# Substitutions in a minibinder against a Flavobacterium Hsp20 protein

The target is an Hsp20/alpha crystallin family protein from Flavobacterium.

Target sequence: MTSKISLLEEENKLLKDSIKRNAENFLHSLHLIGIPHSKISKVGRNDSIAVLVHPFDIKLPEYEIYKIENNKKIKIENNNSTFFNYKFKPKSINDNRIKLVIKIPEKNKFVEINGDITIDIEN

Starting binder sequence: SEVREELREIMEDRGFSRIEIQGPGGSFSLDPDELLEILEENKGDPHLFEILARVLGYLKVEREDPDLSDEERAERIREAAREIAEELREEARR

Structure prediction before any mutation:
């Protein structure tokens, strides 16, 4: 009796772990596609980049969007779509890296998808 | 083809320096000439082909309907990407 119950408990754990791993693998397979609004951004001018989450035939839970500045995560907004605009204003020609993180809830934790987009800037 | 020609015109009118793609295998970028090459030669990774259709769907909707809400825009992009992918797939079979 006791050993059979222990075996069933272990099998149940293995099945739960397999299901959890498949969902995490799917979320980690997402692509972020960045499409700048301008061909070349200008220092001091407001601009934007369209961010697409691919594949597009998925239903996403509400997720959080952060930007990375000086190694700090700064929350921008929540979203549940496969599309959003990220607005920015370059401070200098060297301010040409846009680092984003989306945090997608999965069970009791988050899956983080990183975006690191380089743009062209002129004075 | 008519589809490829329309897509070329959209990309040329819009203009962009590059598209950035971030995925599980890493990141890469595509400039307009590289996108046109993929479109004209009909080759590459099947996933890249679908990403191309999604990008072109976005550009087409941006051009046609600049005042959509984000939710409306996402739906229109999805529809356009499906149509573009289907047309390109059908063309490849000829």
């Amino acid at each position: 009796m006791t050993s059979k119950i222990s075996l069933l408990e272990e099998e149940n754990k293995l099945l739960k772990d397999s299901i959890k791993r498949n969902a995490e693998n799917f979320l980690h397979s997402l692509h972020l596609i960045g499409i700048p609004h301008s061909k070349i951004s200008k220092v001091g001018r407001n601009d934007s980049i369209a961010v697409l989450v691919h594949p597009f035939d998925i239903k996403l839970p509400e997720y959080e969007i952060y930007k990375i500045e000086n190694n700090k995560k700064i929350k921008i907004e929540n979203n549940n779509s496969t599309f959003f605009n990220y607005k920015f204003k370059p401070k200098s020609i060297n301010d040409n890296r846009i680092k984003l993180v989306i945090k997608i809830p999965e069970k009791n934790k988050f899956v983080e998808i990183n975006g690191d987009i380089t743009i062209d800037i002129e004075n | 083809s008519e589809v490829r020609e329309e897509l070329r015109e959209i990309m040329e009118d819009r203009g962009f320096s590059r598209i950035e793609i971030q995925g599980p295998g890493g990141s890469f970028s595509l400039d307009p000439d590289e996108l046109l090459e993929i479109l004209e030669e009909n080759k590459g990774d099947p996933h890249l082909f679908e990403i191309l259709a999604r990008v072109l769907g976005y550009l087409k909707v941006e051009r046609e309907d600049p005042d959509l809400s984000d939710e409306e825009r996402a739906e229109r992009i999805r529809e356009a990407a499906r149509e573009i992918a289907e047309e390109l797939r059908e063309e490849a079979r000829r």

All structures and effects described here are what a prediction model expects, and real binding may differ.

## Design 1: asparagine in place of Asp70

Problem: Asp70, in the binder's fourth helix, rests against target Phe83. How does its neutral counterpart compare?

Solution: The substitution is predicted to strengthen binding, and this design becomes the parent sequence, on which further changes are made. Asn70 keeps Phe83, adds packing on target Phe84 and hydrogen bonds to target Asn79. An uncharged amide probably suits this aromatic patch better, and it can donate a hydrogen bond.

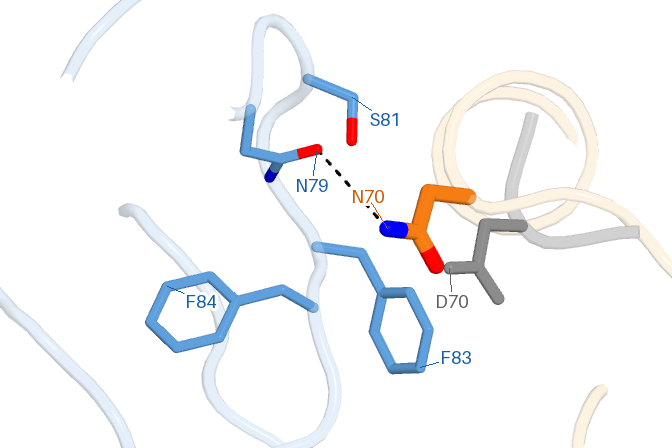
Asparagine in place of Asp70 near target Asn79, Phe83 and Phe84, with the old side chain gray, the new one orange and target residues blue. These views use one predicted model apiece and draw its polar contacts as dashes; some don't hold up in repeat predictions, and the text doesn't count them.

## Design 2: serine in place of Arg14, glutamine in place of Arg18

Problem: In the binder's first helix, Arg14 hydrogen bonds to the backbone of target Pro36 and His37. Binder loop residue Arg18 forms a salt bridge with target Asp120. What does replacing both do?

Solution: The design comes out behind in the prediction. Ser14 and Gln18 only graze the target. Losing the hydrogen bonds, the salt bridge or both could be responsible.

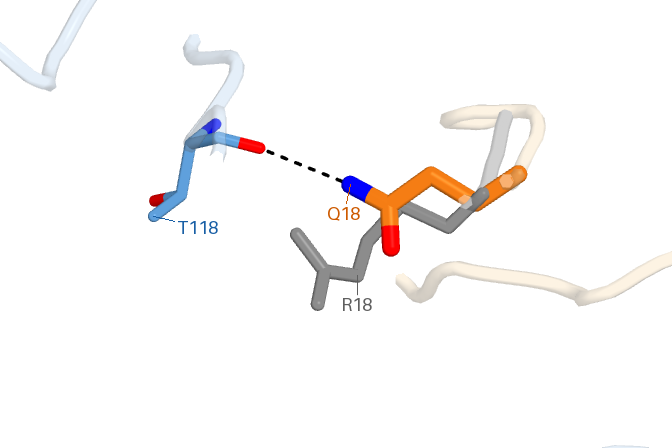
Glutamine in place of Arg18 near target Thr118, with the old binder superposed on the new pose.

## Design 3: serine in place of Tyr58, tyrosine in place of Arg73

Problem: Tyr58, in the binder's third helix, packs against target Ile35, Ala50, Leu52 and Phe83. Arg73, in the fourth, also touches Phe83. How does this pair fare?

Solution: Predicted binding is far weaker. Tyr73 still meets Phe83, but Ser58 reaches only Leu52, and binder Arg14 and Ser17 lose hydrogen bonds. The likeliest cause is that serine leaves a hydrophobic patch uncovered, though neither substitution is tested alone.

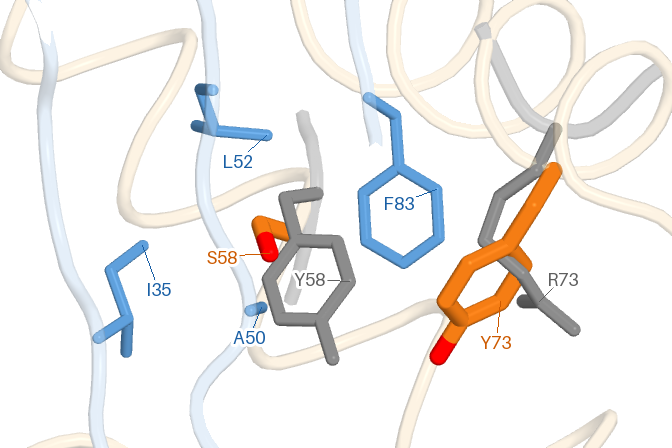
Serine in place of Tyr58 and tyrosine in place of Arg73, with target Ile35, Ala50, Leu52 and Phe83.

## Design 4: asparagine in place of Phe16, glutamine in place of Ser17, threonine in place of Gln22, threonine in place of Glu50

Problem: In a binder loop, Phe16 brushes target Lys39, while Ser17 hydrogen bonds to its backbone and to target Asp120. Gln22, in the first strand, pairs backbones with target Leu32 and contacts Gly115 and Asp116. Glu50, in the third helix, grazes target His54. What is the combined effect?

Solution: Together they are predicted to weaken binding. Thr22 preserves the strand pairing, Thr50 packs on His54 and Asn16 stays marginal. Gln17 trades serine's hydrogen bonds for one to the target His37 backbone, and binder Arg14 stops packing on His37. This loop rearrangement may be the cost.

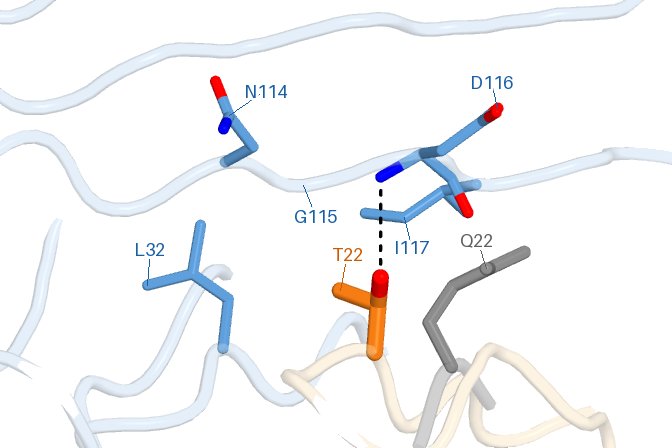
Threonine in place of Gln22, with target Leu32, Gly115 and Asp116.

## Design 5: valine in place of Arg14, proline in place of Ser17, glutamine in place of Arg18, phenylalanine in place of Asn70

Problem: Binder Arg14, Ser17 and Arg18 make polar contacts around target His37, Lys39 and Asp120, and Asn70 bonds to target Asn79. How do less polar side chains compare?

Solution: The design falls far behind in the prediction. Val14 has no lasting contact, and Gln18 hardly any. Pro17 packs on target Pro36 and Lys39, and Phe70 on Ser81 and Phe83, but this apparently cannot replace the lost polar interactions.

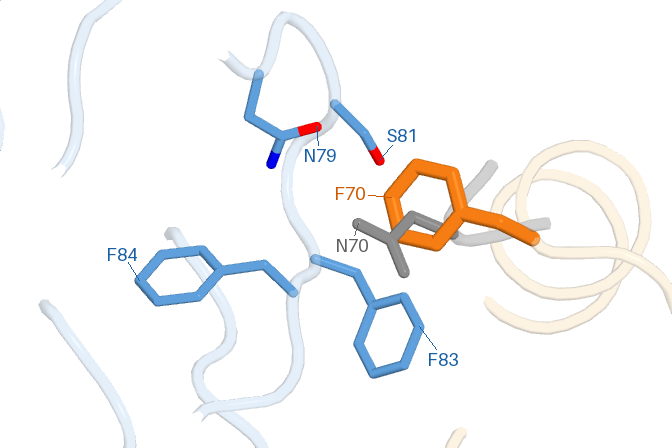
Phenylalanine in place of Asn70, with target Asn79, Ser81, Phe83 and Phe84.

## Design 6: valine in place of Ile19, serine in place of Gln22, isoleucine in place of Val55, valine in place of Ala80

Problem: Binder Ile19 (first strand) and Val55 (third helix) pack on target Ile35. Gln22 pairs with target Leu32, and Ala80 (fourth helix) makes no lasting contact. Do these changes in size matter?

Solution: Predicted binding is about the same, and the parent sequence stays. Val19 keeps Ile35, Ile55 shifts to target Ile33, and Val80 remains out of contact. Ser22 retains the pairing and the hydrogen bond to the target Asp116 backbone. Contacts also appear near the target's N-terminus, without net gain. Similar chemistry seems tolerated here.

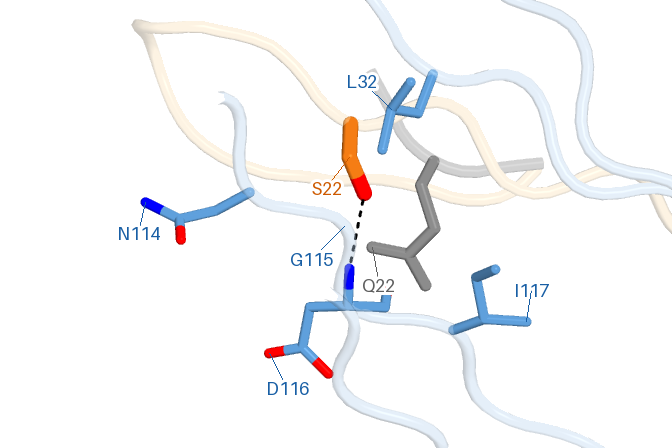
Serine in place of Gln22, with target Leu32, Gly115 and Asp116.

## Design 7: glutamate in place of Ser17, histidine in place of Pro24

Problem: Binder Ser17 bonds to target Lys39 and Asp120. Pro24, in the loop after the first strand, packs on target Ser29 and His31. What follows from changing both loops?

Solution: This design is predicted to bind much more weakly. Glu17 loses the hydrogen bonds and brings a negative charge close to Asp120, while His24 merely brushes target His28. Repulsion and lost packing probably both contribute.

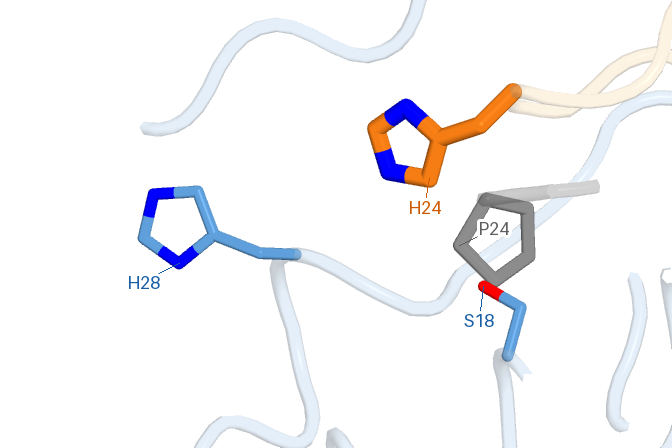
Histidine in place of Pro24 near target Ser18 and His28, with the old binder superposed on the new pose.

## Design 8: asparagine in place of Gln22, phenylalanine in place of Arg78

Problem: Binder Gln22 contacts target Leu32, Gly115 and Asp116. Arg78, in the fourth helix, packs on target Phe56, bonds to its backbone and forms a salt bridge with Asp57. How do a shorter amide and a ring compare?

Solution: The prediction is essentially unchanged, so neither is kept. Asn22 preserves glutamine's contacts and adds packing on Leu32. Phe78 lies against Phe56 and Asp57, suggesting that arginine's polar contacts are replaceable.

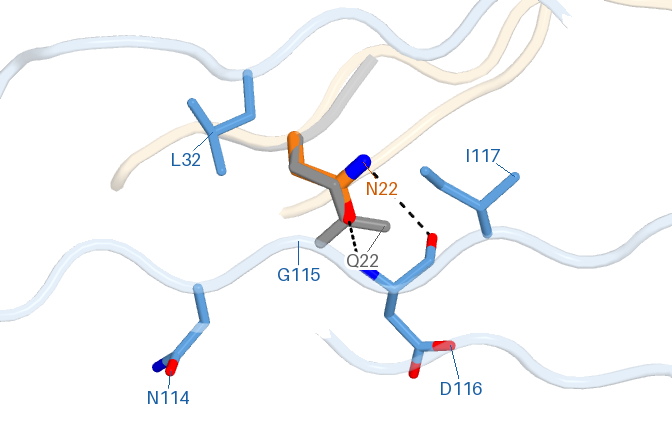
Asparagine in place of Gln22, with target Leu32, Gly115 and Asp116.

## Design 9: lysine in place of Ser17, phenylalanine in place of Ala81

Problem: Binder Ser17 hydrogen bonds to target Lys39 and Asp120, and Ala81, in the fourth helix, touches target Phe56. What do larger side chains do?

Solution: They are predicted to weaken binding. Lys17 gains a salt bridge with Asp120 but loses the Lys39 backbone bond, and Phe81 still packs on Phe56. The contacts do not settle the cause, although either residue may be too bulky.

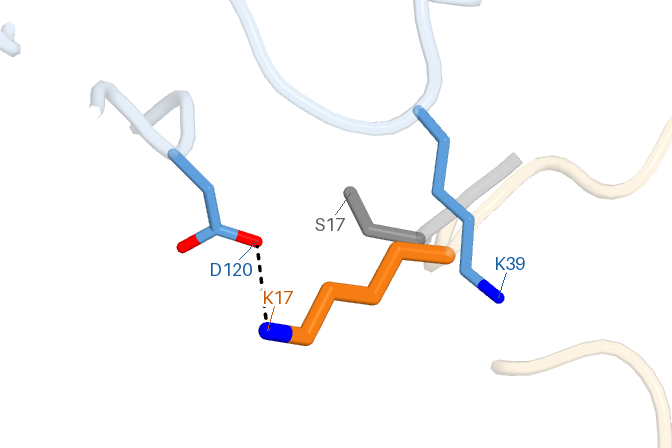
Lysine in place of Ser17, with target Lys39 and Asp120.

## Design 10: glutamate in place of Arg18, aspartate in place of Asn70

Problem: Binder Arg18 pairs with target Asp120, and Asn70 contacts target Asn79, Phe83 and Phe84. What happens when both become acidic?

Solution: The prediction puts this design far behind. Glu18 forfeits the salt bridge, and Asp70 keeps only Phe83. Reversing the first design's gain probably explains part of the drop, and an acid is a poor partner for Asp120.

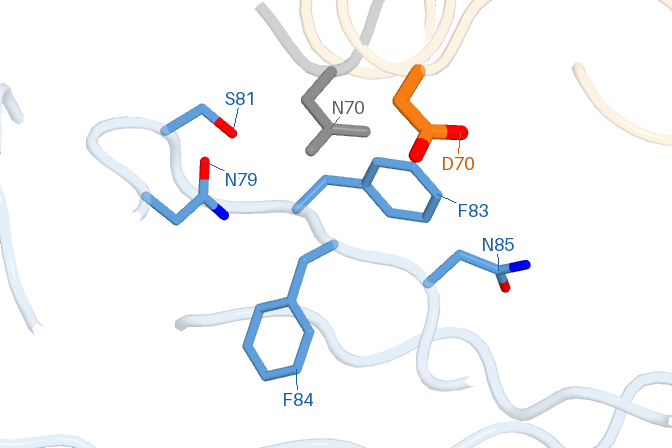
Aspartate in place of Asn70, with target Asn79, Phe83 and Phe84.

## Design 11: aspartate in place of Gly15, asparagine in place of Gln22, glutamate in place of Gly25, methionine in place of Arg73

Problem: Of these binder loop glycines, Gly15 grazes target Lys39 and Gly25 has no lasting contact. Gln22 pairs with target Leu32, and Arg73 packs on target Phe83. How does this set fare?

Solution: It is predicted to bind more tightly and becomes the parent sequence. Asp15 forms a salt bridge with Lys39, Glu25 hydrogen bonds to target His31, Asn22 adds a bond to the Leu32 backbone, and Met73 keeps Phe83. Binder Ser17 and Arg78 lose bonds to the target backbone. The new acids plausibly outweigh this, but no single substitution can be credited.

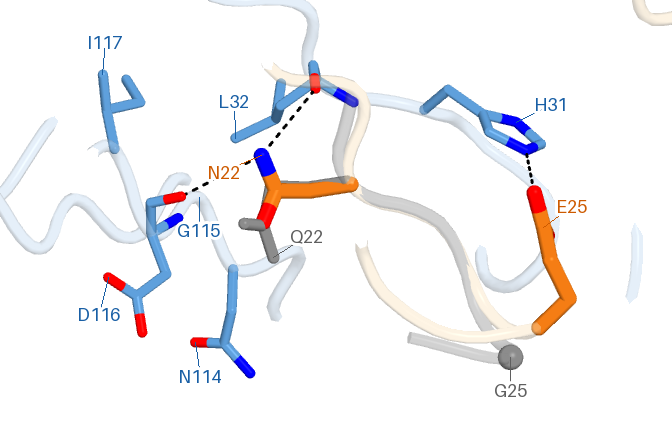
Asparagine in place of Gln22 and glutamate in place of Gly25, with target His31, Leu32 and Asp116.

## Design 12: isoleucine in place of Asn22, tryptophan in place of Arg54, isoleucine in place of Leu59, histidine in place of Arg78

Problem: Binder Asn22 bonds to the backbone of target Leu32 and Asp116. In the third helix, Arg54 packs on target Leu52 and Phe56 and bonds to Val53 and Thr82, while Leu59 brushes Ile35. Arg78 rests on Phe56. What does replacing them do?

Solution: Predicted binding weakens sharply. Ile22 keeps the strand pairing and Trp54 the packing, but both lose side-chain hydrogen bonds. Ile59 loses contact, and His78 bonds to target Asp57 instead. Binder Arg14, Ile21 and Glu25 also lose contacts, so the added hydrophobic bulk may disturb the overall fit.

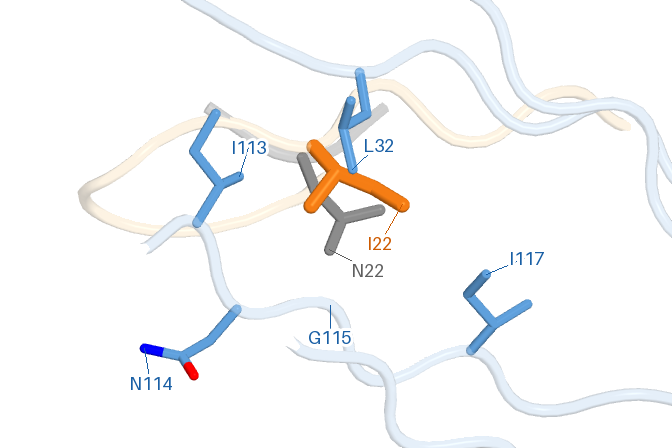
Isoleucine in place of Asn22 near target Leu32, Gly115 and Ile117, with the old binder superposed on the new pose.

## Design 13: valine in place of His47, glutamate in place of Arg54

Problem: In the binder's third helix, His47 packs on target His31, and Arg54 touches target Leu52 and Phe56 while bonding to Val53 and Thr82. How do a smaller residue and a reversed charge compare?

Solution: The design comes out ahead in the prediction and is the new parent sequence. Val47 makes only faint contact. Glu54 keeps the packing and gains a hydrogen bond to target His54, and binder Arg78 regains its Phe56 backbone bond. An acceptor facing that histidine may be the advantage, though valine's share is unknown.

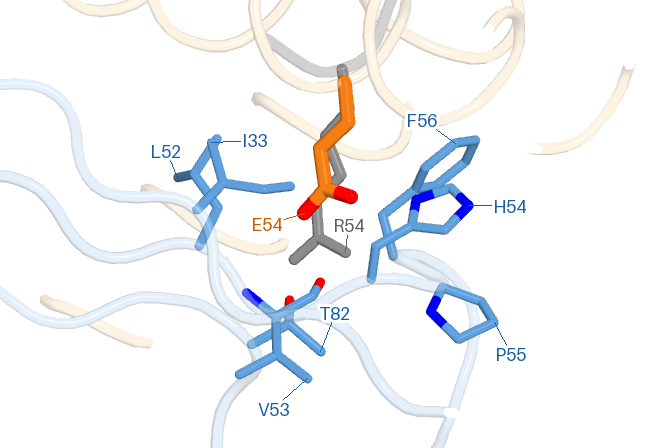
Glutamate in place of Arg54, with target Leu52, His54, Phe56 and Thr82.

## Design 14: aspartate in place of Gly23, isoleucine in place of Leu59, phenylalanine in place of Asn70, aspartate in place of Glu71

Problem: Binder Gly23 (loop) brushes target Leu30 and His31, Leu59 brushes Ile35, and Glu71 (fourth helix) brushes Asn80 and Ser81. Asn70 bonds to target Asn79. What is the joint effect?

Solution: Much weaker binding is predicted. Phe70 packs along target Phe83 to Asn85 without the hydrogen bond, Ile59 loses contact, and Asp71 remains peripheral. Asp23 settles on His31 while binder Glu25 and Ile51 leave it. Disruption at either His31 or Asn79 could explain the drop.

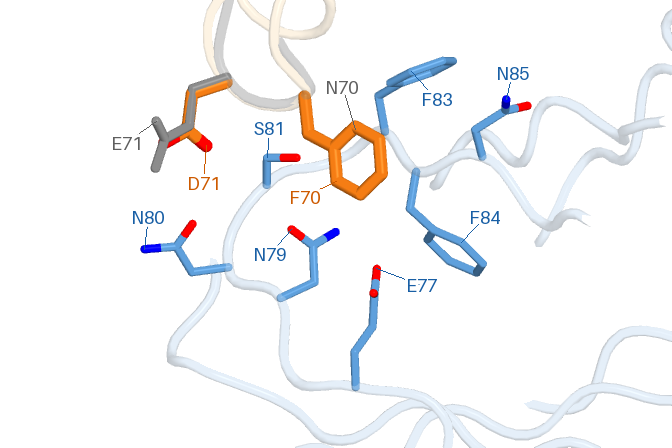
Phenylalanine in place of Asn70 and aspartate in place of Glu71, with target Asn79, Ser81, Phe83 and Phe84.

## Design 15: valine in place of Glu20, histidine in place of Arg78

Problem: Glu20, in the binder's first strand, pairs backbones with target Gly34 and packs on Ile117. Arg78 contacts target Phe56 and Asp57. Do these side chains matter?

Solution: The design draws level in the prediction and is not kept. Val20 preserves both contacts, likely because the pairing needs only backbone atoms. His78 keeps the packing without the hydrogen bond, amid mixed gains and losses elsewhere.

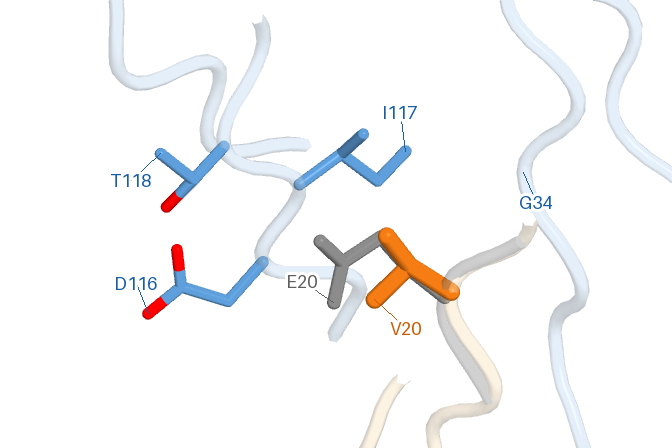
Valine in place of Glu20, with target Gly34 and Ile117.

## Design 16: isoleucine in place of Ser27

Problem: Ser27, in the binder's second strand, has no lasting target contact. What does a hydrophobic residue do here?

Solution: Predicted binding hardly moves, and the parent sequence stays. Ile27 reaches target Asp116, but a hydrocarbon against an acidic residue probably offers little.

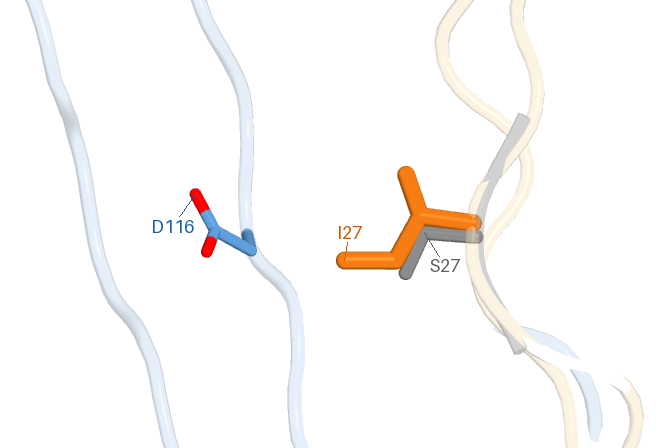
Isoleucine in place of Ser27, with target Asp116.

## Design 17: glutamate in place of Val55, glutamine in place of Asn70

Problem: Binder Val55 packs on target Ile35, and Asn70 contacts target Asn79, Phe83 and Phe84. How do an acid and a longer amide fare?

Solution: The design lands far behind in the prediction, with a placement too uncertain to read contacts from. Burying a charge against Ile35 is a plausible cause, though glutamine may contribute.

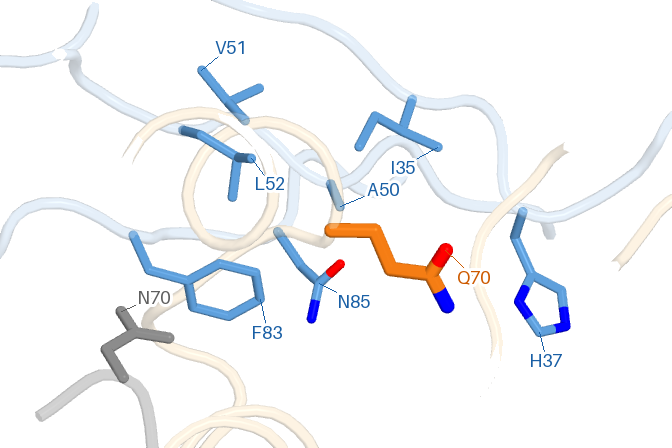
Glutamine in place of Asn70, with the variant superposed on the earlier pose and target Leu52, Phe83 and Asn85 drawn.

## Design 18: leucine in place of Phe16, lysine in place of Tyr58

Problem: Binder Phe16 grazes target Pro36 and Lys39, while Tyr58 covers target Ile35, Ala50, Leu52 and Phe83. What happens without these rings?

Solution: The pair is predicted to bind more weakly. Leu16 only brushes Ile35. Lys58 reaches the same residues as tyrosine, but a flexible, charged chain probably suits this hydrophobic surface less well.

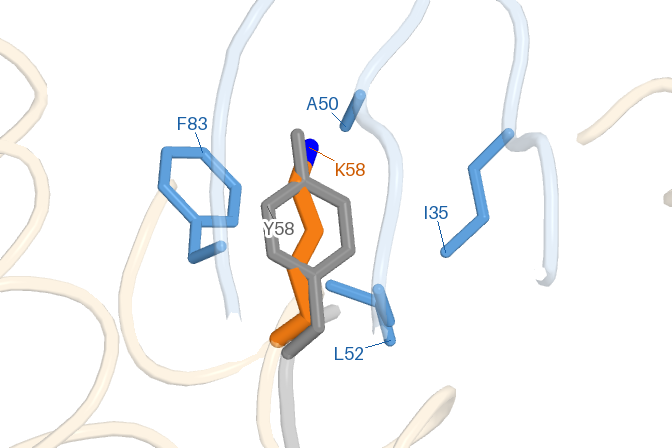
Lysine in place of Tyr58, with target Ile35, Ala50, Leu52 and Phe83.

## The final design

Design 13 is the best overall, far ahead of the start in the prediction and with a confidently modelled interface. It carries Asp15, Asn22, Glu25, Val47, Glu54, Asn70 and Met73.

Final binder sequence: SEVREELREIMEDRDFSRIEINGPEGSFSLDPDELLEILEENKGDPVLFEILAEVLGYLKVEREDPDLSNEEMAERIREAAREIAEELREEARR

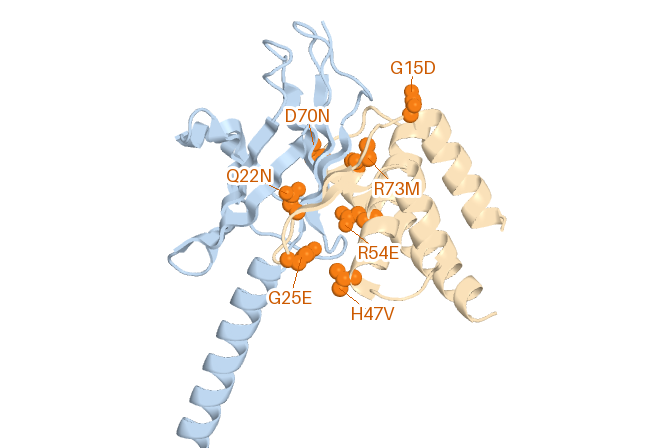
The final complex, with the target pale blue, the binder pale orange and side chains that differ from the start as orange spheres.

## What this target wants from a binder

The predictions favor a binder strand whose positions 20 and 22 pair backbones with target Gly34 and Leu32. Position 20 accepts glutamate or valine, and position 22 suits a polar residue that bonds to the target Asp116 backbone. Alongside, they favor aliphatic residues at binder positions 19, 21, 51 and 55 against target Ile33 and Ile35, and tyrosine at 58 over target Ala50, Leu52 and Phe83. Binder Met73 and Ile77 also cover Phe83, while Arg78, Ala81 and Arg82 surround target Phe56.

Around this core, the favored polar pairs, binder first, are Arg14 with the Pro36 and His37 backbone, Asp15 with Lys39, Arg18 with Asp120, Glu25 with His31, Glu54 with His54, and Asn70 with Asn79. Only Asn70 shows a gain on its own.

Most warnings come from combined substitutions and are therefore tentative. The predictions argue against acids near target Asp120, charges against the Ile35 patch, a small residue at binder position 58, and replacing binder Ser17 or Asn70. Extra hydrophobic contact seems a poor trade for a well-placed hydrogen bond at most of these polar sites.